# Reshaping a nanobody against an NTF2 fold immunity protein

Our target was an NTF2 fold immunity protein domain-containing protein from Pseudomonadota, possibly just one domain of it: MFAKDVFICFMNEMYEWESYAIDIGLVDNIEKHRKIVKNIFNKYCTSKDRKRGKPNILSASAISNYDLSTQPIYNIEDKDKKLIIYTKQTNKAENNFRYTLILRNGKWLIDKKEISYDDGENWEKSIL

Our starting binder was this nanobody: QVQLQESGGGLVQAGGSLRLSCAASGRTDFRFPSGWFRQAPGKEREFVAAIYSSVDSTNYADSVKGRFTISRDNAKNTVYLQMNSLKPEDTAVYYCAARALNPNGLYYVYWGQGTQVTVSS

In silico complex, binder last:
């Protein structure tokens, strides 16, 4: 599976999970949701401890953070065993995101997400 | 653009069954999540069922739980609604709907034209 496909699959599955969580309620079914999100992260993400993010701390928004139509890919940087995917929001904020994927044991995995509020000049950690 | 086409509506006696189909065509990369809604004469459109295939989950309105089953055939880009133990109050136009990537949130933006279901006493 190519790195771009891993990213798209992750975003689509998280989008569908977020839709479900909004429809049935996140808090009332928190452990069911944690299991679903943990399974998605195990498929597509590196196994690092994300203490302040998913799957440890869950959140769901009606304005999805995983909707590629509202933050399309505009650039991809290929750096051997590392690939960086850039997206940009189409809303008034126009925030930029970049996702770092790494090749590990023949599998592309999402390692981190970063945000830029100044059109790519400065980057900060963001929750995946 | 995603295009949705319902079929399988008709007239059925109370206690009977129908299966609705919703075929999707066009830009199928916007196909999830999908659902069914219905509108009876003089009433607001109401939610019936939704399917979230990649996370193996479904949601049903209380009025149809245990009687209706939503399913999907991804190879055919088709969503089904199996309706059992039909009641006269199930009489409505049934609409297939799909969410798409949408800057205004997680709303159903694609809708079929509807198929009539009539349940007689």
């Amino acid at each position: 599976m190519f790195a771009k496909d891993v990213f798209i699959c992750f975003m689509n599955e998280m989008y569908e999970w977020e839709s479900y969580a909004i429809d049935i309620g996140l808090v009332d079914n928190i452990e069911k949701h944690r299991k679903i999100v943990k399974n998605i992260f195990n498929k597509y993400c590196t196994s690092k401890d994300r203490k302040r993010g998913k799957p440890n701390i869950l959140s769901a928004s009606a304005i999805s953070n995983y909707d590629l139509s509202t933050q399309p890919i505009y650039n991809i940087e290929d750096k051997d065993k590392k690939l960086i995917i850039y997206t940009k929001q189409t809303n008034k904020a126009e925030n930029n995101f970049r996702y770092t994927l790494i090749l590990r044991n023949g599998k592309w995995l999402i390692d981190k997400k970063e945000i830029s509020y100044d059109d790519g000049e400065n980057w900060e950690k963001s929750i995946l | 653009q995603v295009q949705l086409q319902e079929s399988g509506g008709g007239l059925v006696q109370a206690g009977g069954s129908l299966r609705l189909s919703c075929a999707a065509s066009g830009r199928t990369d916007f196909r999830f999540p999908s659902g069914w809604f219905r509108q009876a004469p003089g009433k607001e459109r109401e939610f019936v069922a939704a399917i979230y295939s990649s996370v193996d989950s479904t949601n049903y309105a209380d009025s149809v739980k245990g009687r209706f089953t939503i399913s999907r055939d991804n190879a055919k880009n088709t969503v089904y609604l199996q309706m059992n133990s039909l009641k006269p109050e199930d009489t409505a136009v049934y609409y297939c709907a799909a969410r798409a990537l949408n800057p205004n949130g997680l709303y159903y933006v694609y809708w079929g034209q509807g198929t009539q279901v009539t349940v007689s006493s």

Residues are numbered sequentially along each chain, not by an antibody scheme. The site was largely helical, covering the target's N12 to I24 along with I36 and I40, and extended to loop residues such as A62, D67 and S69.

At the start, the binder's CDR1 rested P33 against target Y15. In CDR2, S53 and S54 hydrogen-bonded to target E16, while Y52, V55 and S57 covered a patch around target W17, Y20 and I36. CDR3 formed a salt bridge from R99 to target D23 and reached across to the loop.

All structures and binding outcomes here were predicted by computer, not measured. Each variant was built on the best design so far, the reference, and compared with it.

## S53E+Y108S

Predicted binding under S53E+Y108S was impaired. The backbone of S53 in CDR2 had bonded to target E16, and Y108 in CDR3 had grazed target D23. The variant could not be placed reliably. A glutamate beside E16 may have been repelled, but neither substitution was tested alone.

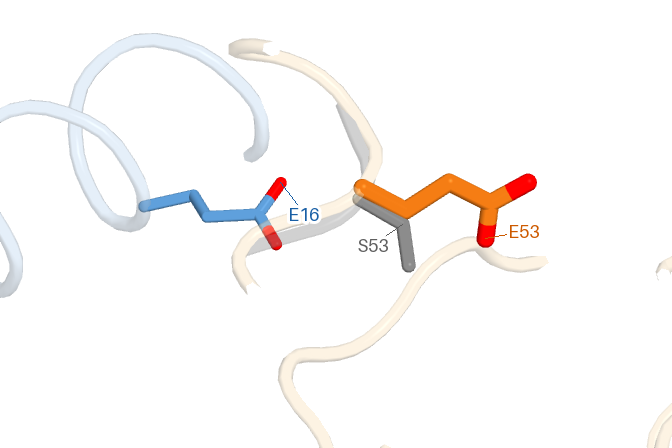
S53E is shown beside target E16, with the old side chain gray, the new one orange and the target blue. These views use one predicted model apiece and draw its polar contacts as dashes; a bond that most other predictions lack is treated as absent in the text.

## P33S+S54Y

In terms of modelled binding, P33S+S54Y was a step backward. Binder P33 had leaned on target Y15, and S54 had touched target E13 and bonded to E16. No dependable pose emerged, so we can only suspect that tyrosine was too bulky for the serine's place.

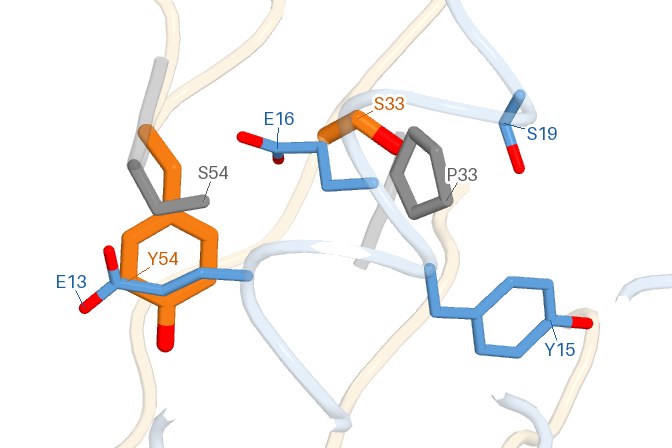
S54Y and P33S are shown with target E13, Y15, E16 and S19.

## V55I

The computed verdict on V55I was improved binding. In CDR2, valine had packed against target W17 and I36. Isoleucine kept both and also reached Y20, so its extra carbon probably buried more of this hydrophobic patch. This variant became the reference.

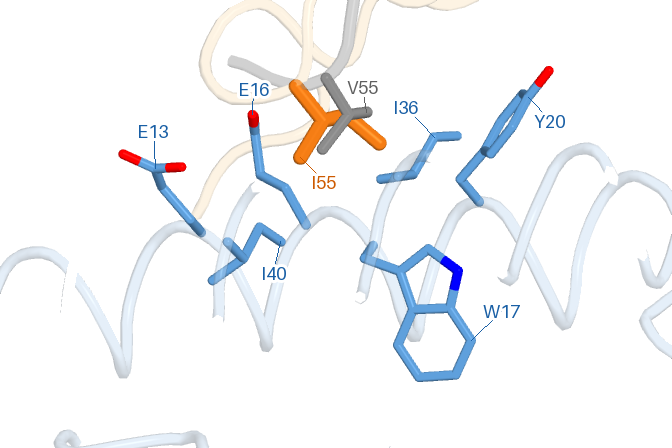
V55I is shown among target residues including W17, Y20 and I36.

## P33T+S57I

With P33T+S57I, binding was predicted to improve. Binder P33 no longer had a stable contact in the reference, whereas threonine bonded to target E16 through both backbone and side chain, using donors that proline lacks. In CDR2, I57 kept the serine's contact with target Y20 and added I36, although binder I55 let go of both. Either substitution could have helped, and both were carried forward.

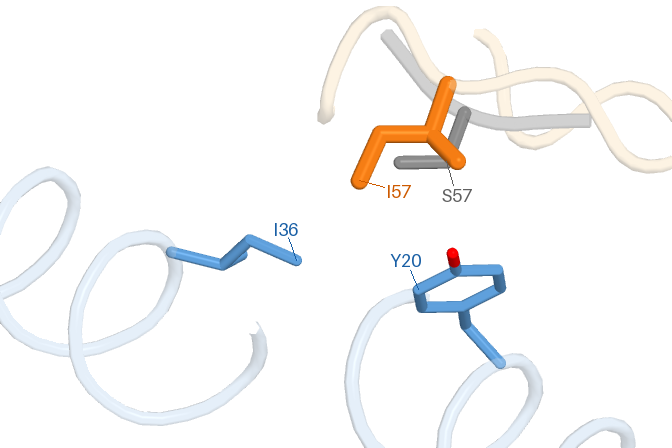
S57I is shown with target Y20 and I36.

## S54G+I55V+I57A

For predicted binding, S54G+I55V+I57A was a large step backward. Glycine kept the backbone bond to target E16 but had no hydroxyl to offer. V55 traded target E13 and I40 for I36, and A57 retained only Y20. The backbone bond from binder A100 to target Y15 also disappeared. Trimming these CDR2 side chains together plausibly left the helix poorly covered.

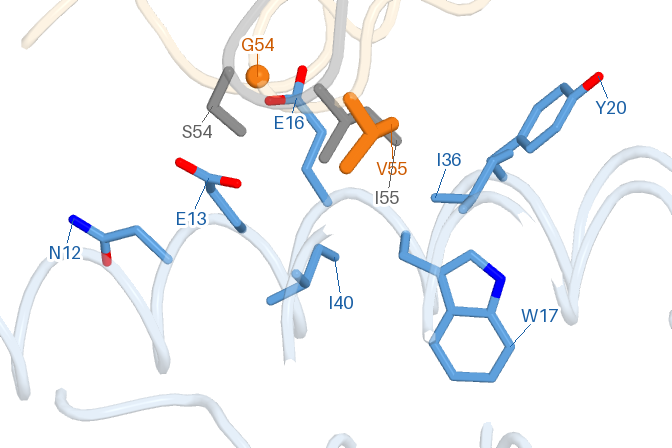
I55V and S54G are shown with target residues including E13, E16, W17, I36 and I40.

## F32R+L101Y

The verdict on F32R+L101Y was better predicted binding. In CDR1, arginine preserved the phenylalanine's packing against target N12 and Y15 and added a hydrogen bond to N12. In CDR3, tyrosine kept the leucine's contacts with target Y15, D67 and S69 and extended to L68. Large side chains with polar tips seemed to suit this partly polar surface, and the pair joined the reference.

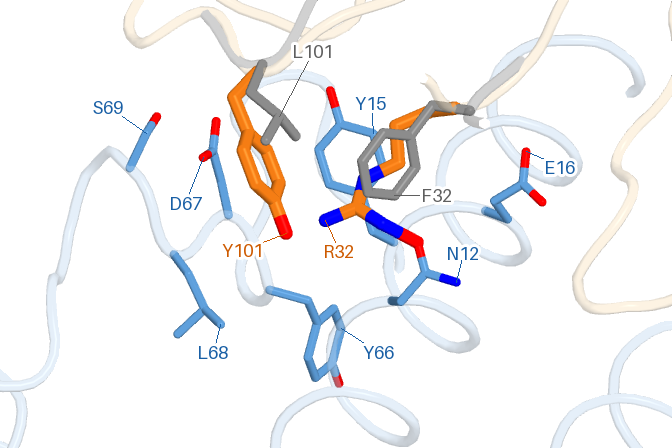
L101Y and F32R are shown with target N12, Y15, E16 and Y66 through S69.

## I57A+N104G

Modelled binding under I57A+N104G was essentially preserved. Alanine gave up target I36 but stayed on Y20, which binder I55 now reached as well. N104 in CDR3 had only brushed target I63, and glycine found no regular partner. Repacking by neighbours may have offset the smaller side chain at 57. The reference stayed as it was.

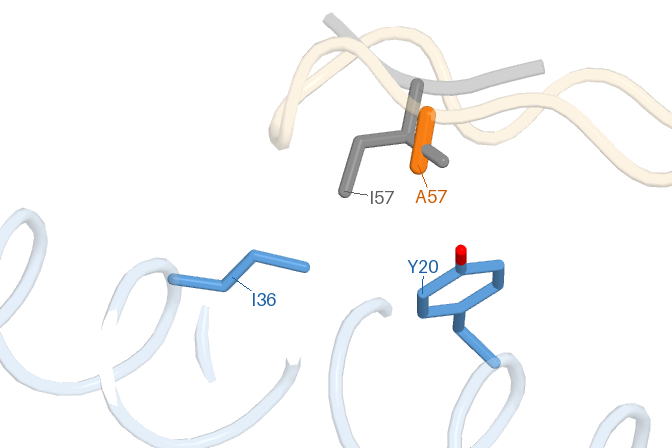
I57A is shown with target Y20 and I36.

## N102D+N104G

In computed binding, N102D+N104G fell behind the reference. These CDR3 asparagines had lightly touched target D67 and I63, respectively, and neither replacement held a contact. Binder Y101 came off target D67 and S69, although R32 gained a salt bridge to D67. Since N104G had just appeared in a neutral variant, repulsion between the new aspartate and D67 was the likelier cause.

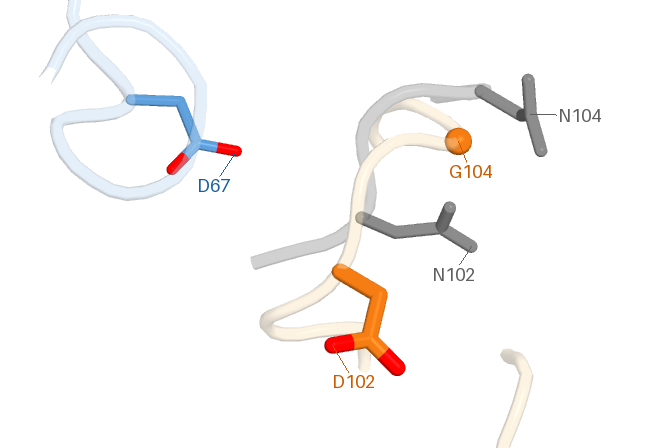
N102D and N104G are shown with target D67.

## G105D

The prediction for G105D was sharply reduced binding. This CDR3 glycine had sat lightly against target A62 and I63. Aspartate made no lasting contact, and next door, binder L106 lost its backbone-to-backbone hydrogen bond with target A62 and its packing on E18. The turn probably depended on glycine's small size or flexibility, though the added charge may also have hurt.

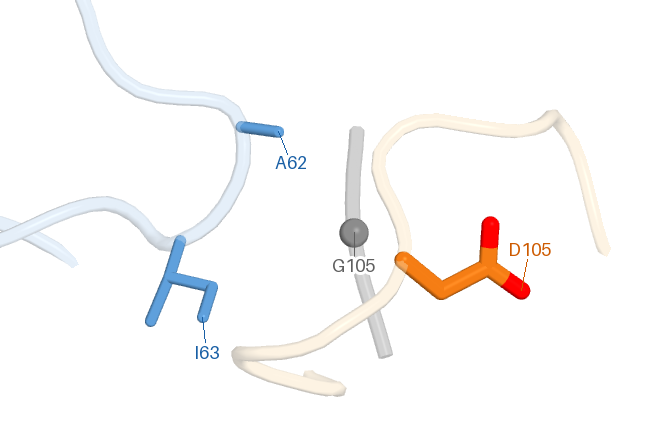
G105D is shown with target A62 and I63.

## I55F+L106I+Y108D

Under I55F+L106I+Y108D, predicted binding was severely impaired. Binder I55 had nestled against target E13, E16 and W17, L106 had spanned Y15, E18, A62 and S64, and Y108 had skimmed D23. With no trustworthy pose for the variant, the cause remained open: an oversized ring, a differently branched side chain and an acid near D23 were all candidates.

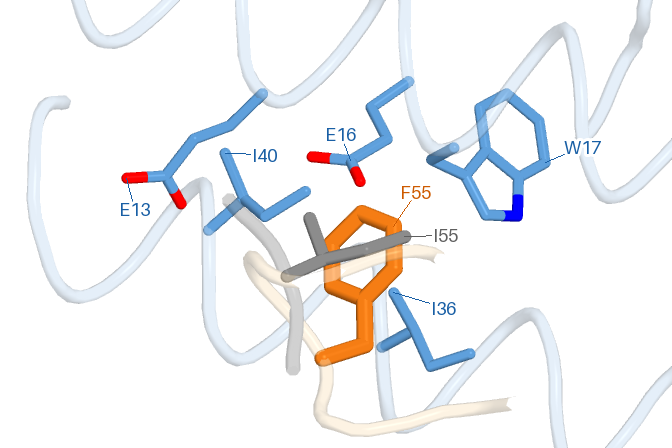
I55F is shown with target E13, E16, W17, I36 and I40.

## R31I+P103V+N104G

In terms of expected binding, R31I+P103V+N104G was an improvement over the reference. Position 31 in CDR1 had no consistent contact before or after. In CDR3, P103 had grazed target I63 and T70, whereas valine made a backbone hydrogen bond to S69. Position 104 moved from the edge of target I63 toward Y15, D67 and S69.

The whole pose shifted, perhaps because removing proline and adding glycine freed the loop. Binder R32 gained a salt bridge to target E16 and a hydrogen bond to S19, while S54 lost its bonds to E16. All three substitutions were kept.

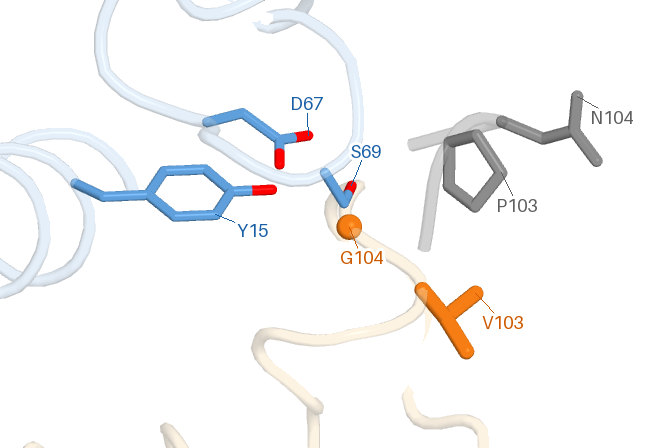
P103V and N104G are shown with target Y15, D67 and S69, with the old binder laid onto the new pose.

## T33G+S53G+R99G

The modelled verdict on T33G+S53G+R99G was greatly reduced binding. Binder T33 had hydrogen-bonded to target E16, S53 had lain just within reach of it, and R99 had paired with D23. The variant had no convincing placement. Glycines stripped away partners for both acids and may also have made the loops too floppy.

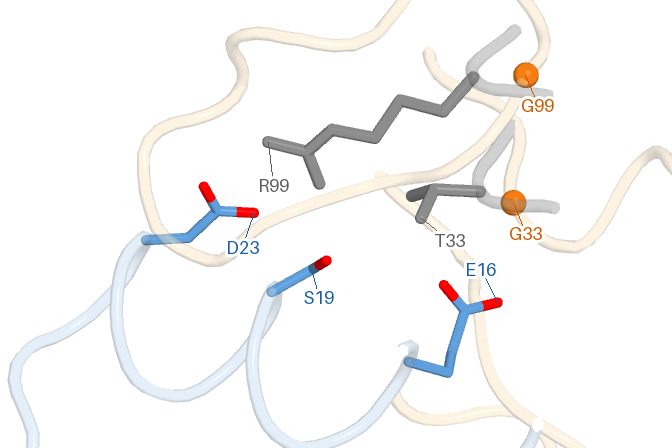
R99G and T33G are shown with target E16, S19 and D23, with the variant laid onto the earlier design's pose.

## Y101S

Binding under Y101S was predicted to weaken. The binder's tyrosine had packed against target N12 and Y15, while serine made a backbone bond to S69 instead. Binder S54 regained its bonds to target E16, but R32 lost its salt bridge there. The ring apparently supported the new pose as well as covering surface.

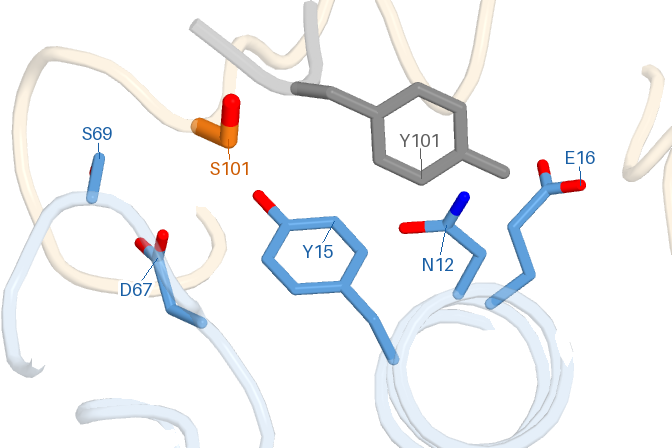
Y101S is shown with target N12, Y15, E16, D67 and S69.

## S53T+S54T

For computed binding, S53T+S54T was a major step backward. Both CDR2 serines had been in only glancing contact with target E16, and both threonines hydrogen-bonded to it. However, binder R32 lost its salt bridge to E16, and N59 left target I24. The new bonds may have come at the expense of a better arrangement.

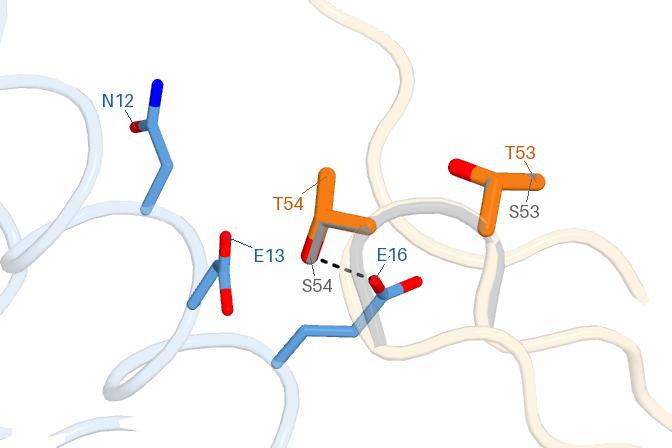
S54T and S53T are shown with target N12, E13 and E16.

## S53I+I57A+Y107A

The verdict on S53I+I57A+Y107A was stronger predicted binding. Binder I53, like the serine, only grazed target E16, and position 107 in CDR3 had no stable contact in either form. A57 stayed on target Y20 and released I36, while I55 spread onto both, perhaps because alanine made room. Binder G104 also gained a backbone bond to target S69. The contacts did not reveal what S53I or Y107A contributed, but all three substitutions were retained.

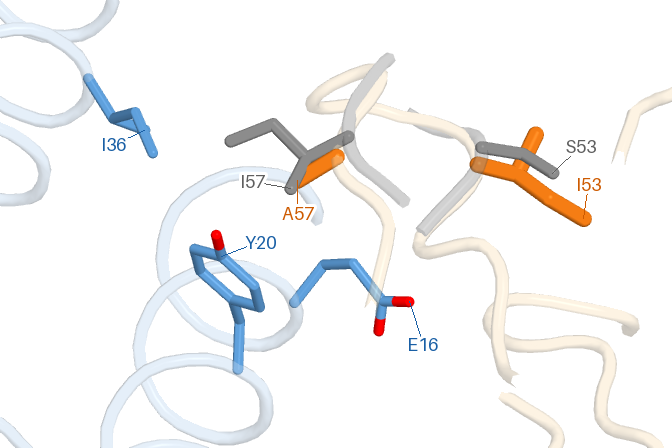
I57A and S53I are shown with target E16, Y20 and I36.

## The final design and what the target wants

That last variant was the best overall, with a confidently modelled interface and far better predicted binding than the start. It carried R31I+F32R+P33T+S53I+V55I+S57A+L101Y+P103V+N104G+Y107A.

Its sequence was: QVQLQESGGGLVQAGGSLRLSCAASGRTDFIRTSGWFRQAPGKEREFVAAIYISIDATNYADSVKGRFTISRDNAKNTVYLQMNSLKPEDTAVYYCAARAYNVGGLAYVYWGQGTQVTVSS

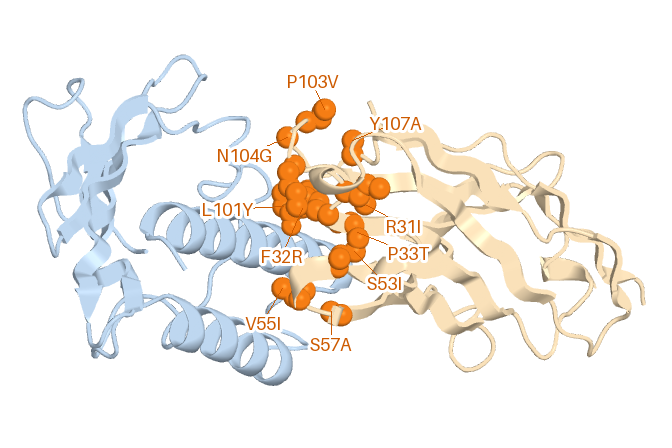
The final complex is shown with the target pale blue, the binder pale orange and the side chains that differ from the start as orange spheres.

So what did the predictions favor? At the target's acids, they favored positive charges and hydrogen-bond donors: binder R32 and T33 for E16, and R99 and Y52 for D23. On the target's W17, Y20 and I36 patch, they preferred isoleucine to valine at binder position 55, with alanine sufficient beside it at 57. In CDR3, they favored a large side chain such as tyrosine at 101 against target N12 and Y15, and glycine at 105. The backbones of G104 and G105 ended up bonded to target S69 and Y15, with L106 lying on S19, I22 and A62.

The clearest things to avoid were aspartate at binder position 105 and serine at 101, each tested alone. Combined substitutions argued more tentatively against acids near target E16, D23 or D67, a ring at binder position 55, and replacing S54. Extra hydrogen bonds to E16 did not guarantee better predicted binding: once R32 had paired with that acid, both variants that exchanged the salt bridge for such bonds fared worse.